# Substitutions at the interface of a minibinder with a pseudouridine synthase

The target was a pseudouridine synthase from Mycoplasmatota, of an enzyme family that converts uridine in RNA to pseudouridine. Its binding site consisted mostly of loops around a short helix, approached by the strands and loops of a 90-residue minibinder.

Target sequence: MRIEKWLSDVTDYTRSEIKNLLKNNRVYINGRLYDETIKYNEFNSLRIDGIDYATDKYVYIMLNKPQGYITSNKDELYPSVFNLIDVPRKNLIAYGRLDVDTEGLLVLSDNHKLCHELLAPKKHVFKKYLVQVDKQLEPNLIDIFKQGFSIGEDKNTLPSKLEIIDNFTCYLTISEGKFHQVKRMFKTNGYNVIFLKRVSFKNIILDEKLKPSQWRFLSSDEINDLIN

Starting binder sequence: MKTVRYRIWIMVGAGPVRAYEADLPYDPARFDRARIAEAARAYLERVADELPGGEEVSRAVSIRAQKRGGRYAAKLESRRATFHIIFRKL

All structures and outcomes here came from computation, and no affinity was measured. Each candidate was made from the best design so far and compared with it.

## The edges of the site and the Tyr78 loop

The first candidate, R33D, reversed a charge in the binder's first helix, where Arg33 formed a salt bridge with the target's Asp12. It underperformed in silico. The model could not place it reliably, perhaps because two carboxylates would repel where opposite charges had paired.

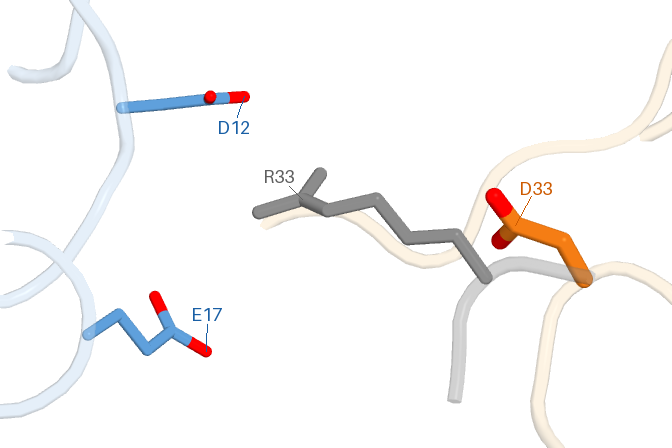
R33D near the target's Asp12 and Glu17, with the old side chain in gray, the new one in orange and target residues in blue. Throughout, dashed lines are the polar contacts of just the one model drawn; only those that persist from model to model count as bonds in the text.

V17A shortened a binder loop residue that rested against the target's Gly68 and Tyr69. The change was predicted to diminish binding greatly. No dependable complex emerged, suggesting that alanine was too small to cover this patch.

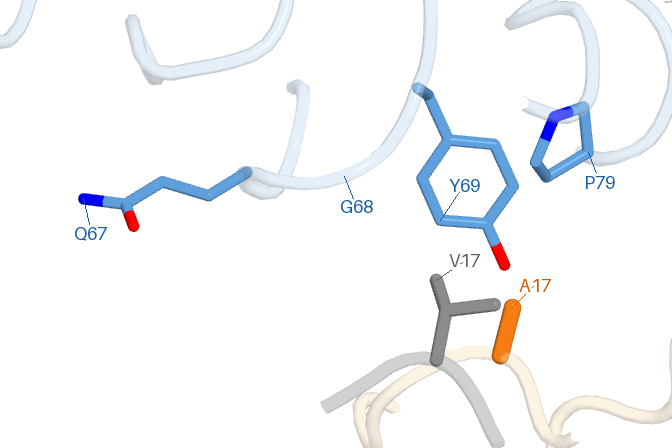
V17A beside the target's Gly68 and Tyr69.

In the binder's fourth strand, R71Q replaced an arginine paired with the target's Asp75. This candidate ranked higher and became the best design so far. Gln71 hydrogen-bonded to the target's Asn83 and to the backbone of Tyr78 and Ser80. The binder's Gln66 and Arg68 also reached the target's Phe82, while Trp9 lost touch with Asp75. A shorter amide, able to both donate and accept hydrogen bonds, apparently suited this loop better.

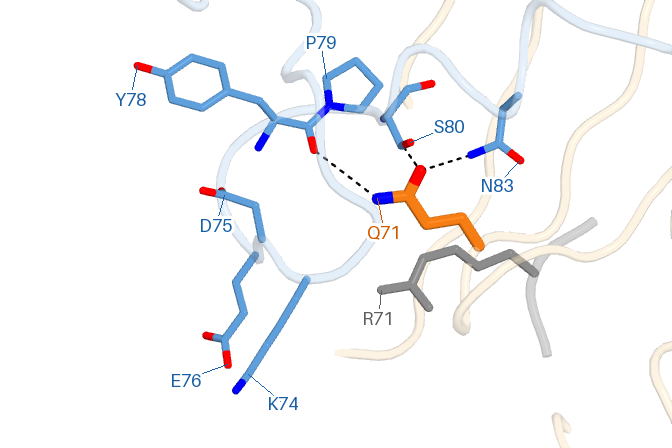
R71Q among the target's Asp75, Tyr78, Ser80 and Asn83.

R33I put a branched hydrocarbon in place of the binder's salt bridge to the target's Asp12. It was expected to hurt. Ile33 found no lasting partner, and although Gln66 gained a hydrogen bond to the target's Asn83 backbone, Gln71 lost its bond to Tyr78. The missing charge pair was the simplest explanation.

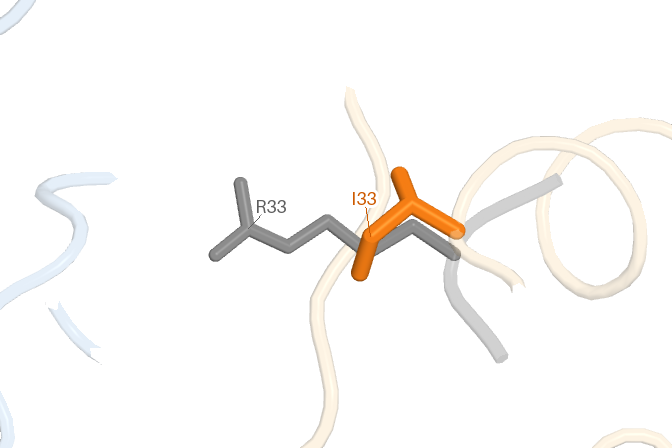
R33I, with the old binder laid onto the new pose and no target residue close enough to be drawn.

## The Pro212 contact and the binder's loops

A14S and V57I came together: the binder's Ala14 lay against the target's Pro212, while Val57, in the second helix, had no steady contact. The pair outperformed the best design so far in silico, and both were carried forward. Ser14 kept the proline contact and added a hydrogen bond to its backbone, and Gln71 settled against the target's Pro79. Ile57 stayed out of contact, but this comparison alone could not divide the credit.

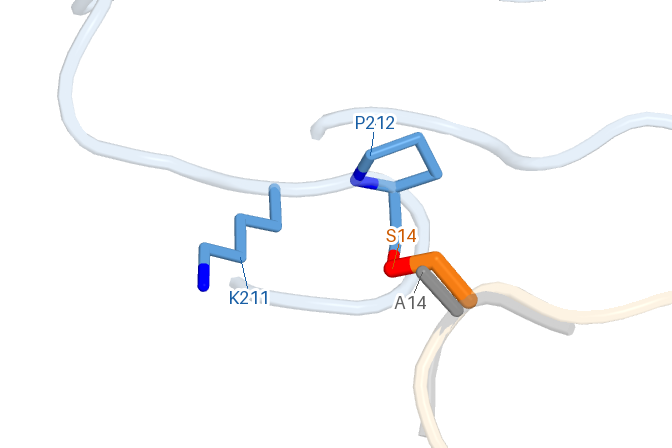
A14S beside the target's Lys211 and Pro212.

S14A removed the hydroxyl bonded to the target's Pro212, leaving Ile57 in place. By the model, this candidate was less likely to bind. Alanine still touched the proline but lacked the hydrogen bond, and the binder's Gln71 and Ile86 lost contacts with the target's Tyr78–Pro79 stretch. The reversal indicated that serine itself contributed.

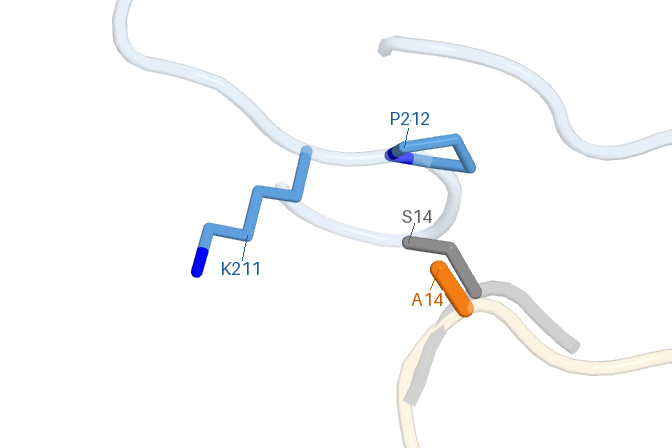
S14A next to the target's Lys211 and Pro212.

The next candidate combined V17I, at the contact with the target's Gly68 and Tyr69, with Q71L, at the glutamine bonded to its Tyr78, Ser80 and Asn83. It ranked far lower. Its placement was uncertain. Leucine cannot make side-chain hydrogen bonds and isoleucine might have crowded the patch, but the effects were not separable.

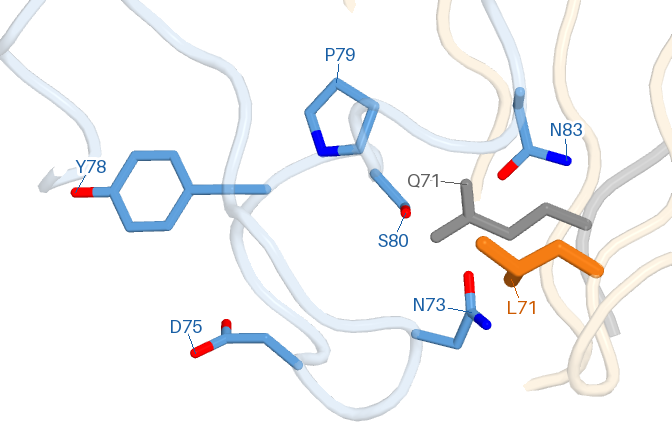
Q71L among the target's Tyr78, Pro79, Ser80 and Asn83.

G69N and Q71K altered a binder loop glycine that grazed the target's Asn73 and the same hydrogen-bonding glutamine. Together they were expected to hurt badly. No reliable arrangement was found. Lysine cannot accept hydrogen bonds as an amide does, though losing the glycine could also have been responsible.

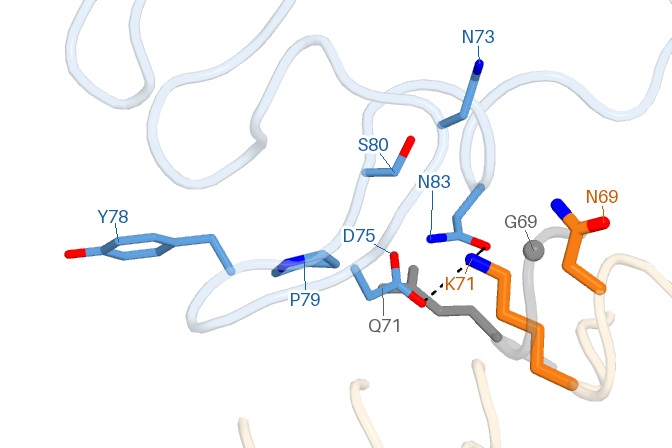
Q71K and G69N near the target's Asn73, Tyr78, Ser80 and Asn83.

G69L changed only that glycine at the fringe of the target's Asn73. The candidate underperformed in silico. Leu69 touched the target's Asn73 and Phe82 and bonded to Asn73 through its own backbone, and Arg33 reached the target's Tyr13. However, Gln71 lost its hold on Tyr78 and Pro79, so the added contacts may have come at the expense of more useful ones.

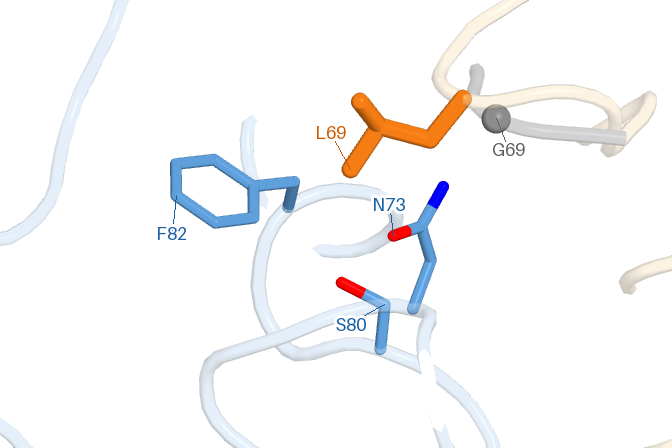
G69L near the target's Asn73, Ser80 and Phe82.

## The short helix and the surrounding contacts

Q66Y and R88K were introduced together. The binder's Gln66 had bonded to the backbone of the target's Phe82 and Ile85, and Arg88 had formed a salt bridge with Glu76. Predicted binding diminished sharply. Tyr66 lay against the target's Asn83 and Asp86 and bonded to the Asn83 backbone, while Lys88 touched Asp75 and bonded to the Glu76 backbone. The binder's Met11, Val17 and Gln71 all lost contacts, suggesting a shift that either substitution could have caused.

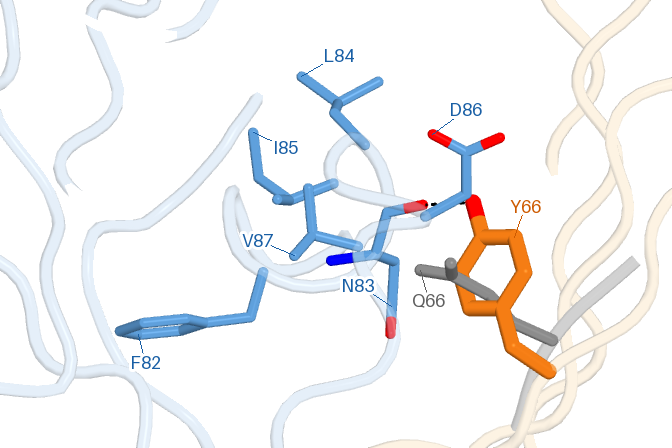
Q66Y beside the target's Phe82, Asn83, Ile85 and Asp86.

R33L exchanged the arginine paired with the target's Asp12 for leucine. It ranked lower. Leu33 made no persistent contact, and Gln71 came away from the target's Pro79. As with aspartate and isoleucine, the absence of a positive charge was the likely cost.

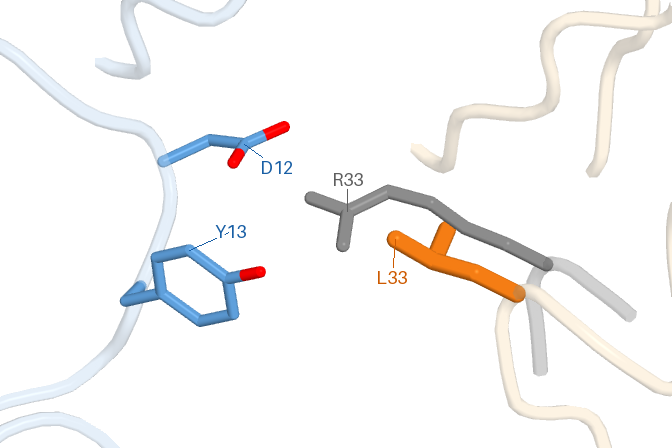
R33L near the target's Asp12 and Tyr13.

Q66R and I86K replaced the glutamine bonded to the target's Phe82 and Ile85 and the isoleucine lying against its Pro79 and Asn83. This candidate was much less likely to bind, by the model. It could not be positioned with confidence; either long, charged side chain might have fitted poorly around the helix.

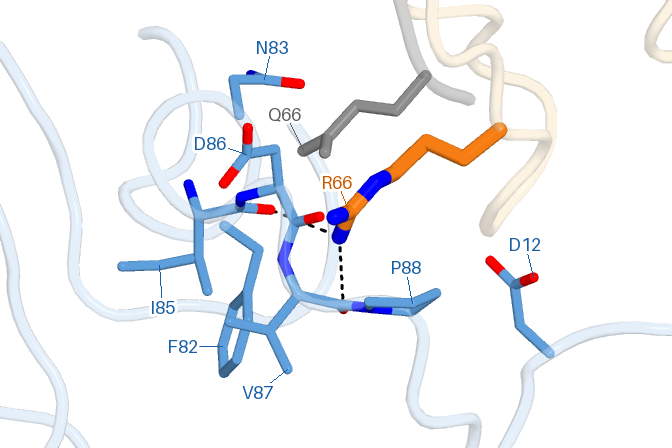
Q66R near the target's Phe82, Asn83, Ile85 and Asp86.

G69S gave a small side chain to the binder glycine skirting the target's Asn73. The substitution was expected to hurt. Ser69 touched Asn73 with no contact lost elsewhere, so the contacts did not explain the result. Since leucine also fared worse, the loop may have needed glycine's backbone freedom.

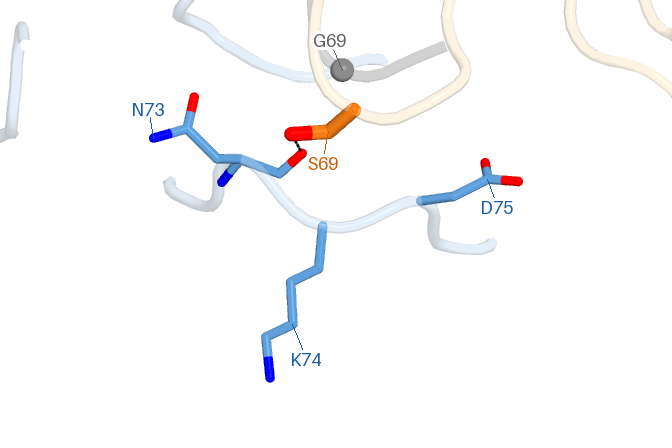
G69S beside the target's Asn73, Lys74 and Asp75.

S14L placed leucine where the binder's serine touched and hydrogen-bonded to the target's Pro212. It underperformed by a wide margin in silico. The model gave no trustworthy complex. Alanine had cost less, which suggested that bulk added a penalty beyond the missing hydroxyl.

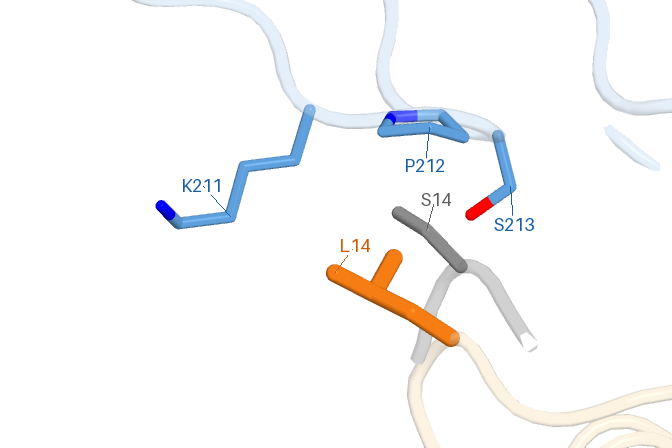
S14L beside the target's Lys211, Pro212 and Ser213.

Q66R was then tried alone, replacing the amide bonded to the target's Phe82 and Ile85. It ranked far lower. Arg66 retained only the Ile85 bond, and the binder's Arg68 traded its bond to the target's Phe82 backbone for one to Leu92. Met11 and Val17 lost the target's Pro66 and Gly68, respectively. The longer side chain probably displaced the binder.

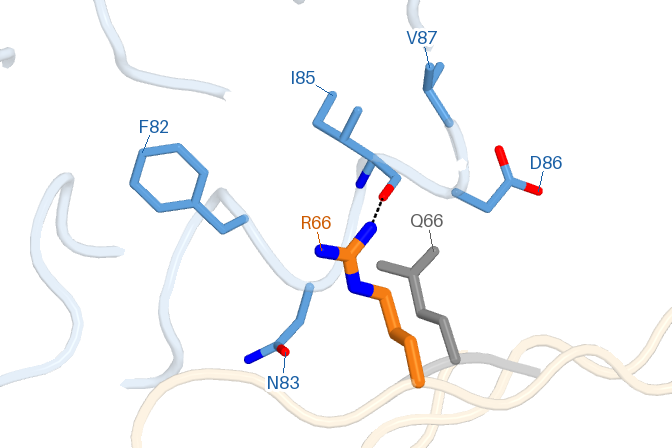
Q66R beside the target's Phe82, Ile85 and Asp86.

In the binder's fifth strand, I86T replaced the isoleucine resting on the target's Pro79 and Asn83. It was predicted to boost binding greatly and was carried forward. Thr86 kept the proline contact and hydrogen-bonded to Asn83, while Gln66 gained a bond to the Asn83 backbone. Threonine's methyl and hydroxyl groups plausibly matched this mixed surface of nonpolar ring and polar amide.

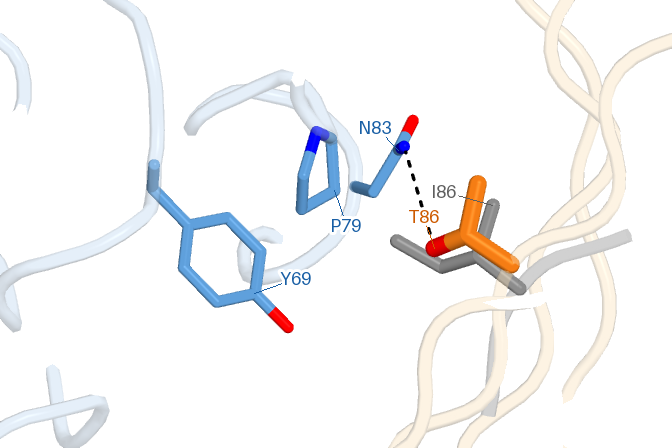
I86T near the target's Tyr69, Pro79 and Asn83.

Q66Y was next made alone, at a glutamine now bonded to the backbone of the target's Phe82, Asn83 and Ile85. The model judged it far less likely to bind. Tyr66 kept only the Asn83 bond and leaned on Asn83 and Asp86. Arg33 gained the target's Tyr13 and Arg88 a salt bridge with Glu76, but Gln71 lost Tyr78 and Pro79. Like arginine, tyrosine seemed too large to reproduce the amide's backbone bonds.

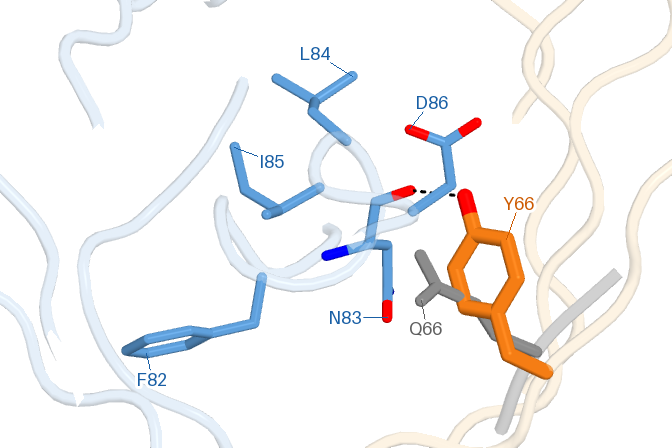
Q66Y against the target's Phe82, Asn83, Ile85 and Asp86.

R7A and W9M changed the binder's first strand, where Arg7 brushed the target's Leu77 and Trp9 covered Leu77, Tyr78 and Pro79. The pair was predicted to diminish binding severely. No convincing complex resulted. Loss of the broad indole surface was a plausible cause, although neither substitution was tested alone.

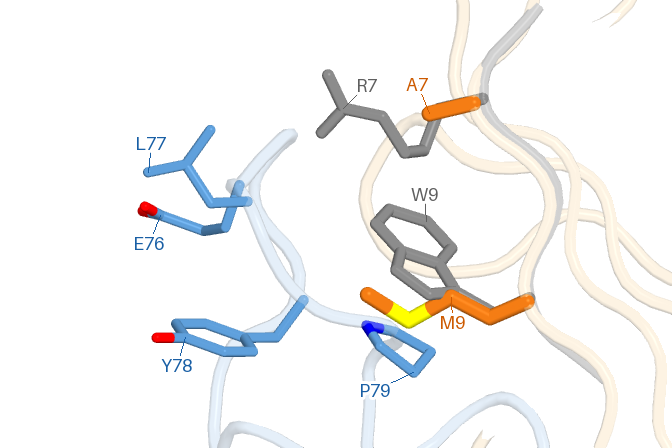
W9M and R7A near the target's Leu77, Tyr78 and Pro79, with the variant laid onto the earlier design's pose.

## The interface as a whole

The best design overall carried A14S, V57I, R71Q and I86T. It ranked far higher than the starting binder, and its interface was predicted with confidence.

Final binder sequence: MKTVRYRIWIMVGSGPVRAYEADLPYDPARFDRARIAEAARAYLERVADELPGGEEISRAVSIRAQKRGGQYAAKLESRRATFHITFRKL

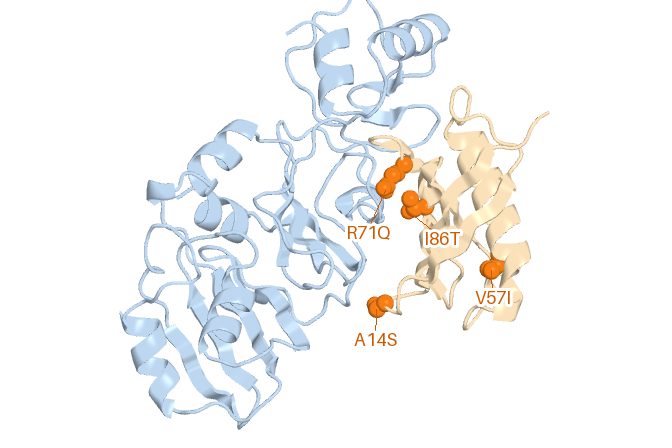
The final complex, with the target in pale blue, the binder in pale orange and side chains that differ from the start as orange spheres.

The predictions favored compact, neutral hydrogen-bonding side chains around the target's Tyr78–Ile85 stretch: glutamine at binder positions 66 and 71 and threonine at 86, all reaching the target's Asn83. At the edges they favored a small hydroxyl at position 14 for the target's Pro212, valine at 17 against Gly68 and Tyr69, and arginine at 33 opposite Asp12. The binder's Trp9 supplied nonpolar cover for the target's Leu77–Pro79, though its importance was not isolated. Met11, Arg64, Arg68, Ala73, Lys75, His84 and Arg88 of the binder also made contacts, but none was varied alone.

The predictions disfavored bulk at positions 14 and 66, shortening Val17, removing the positive charge at 33 and adding a side chain at Gly69. New contacts did not guarantee a higher rank, particularly when Gln71 lost its grip on the target's Tyr78 loop.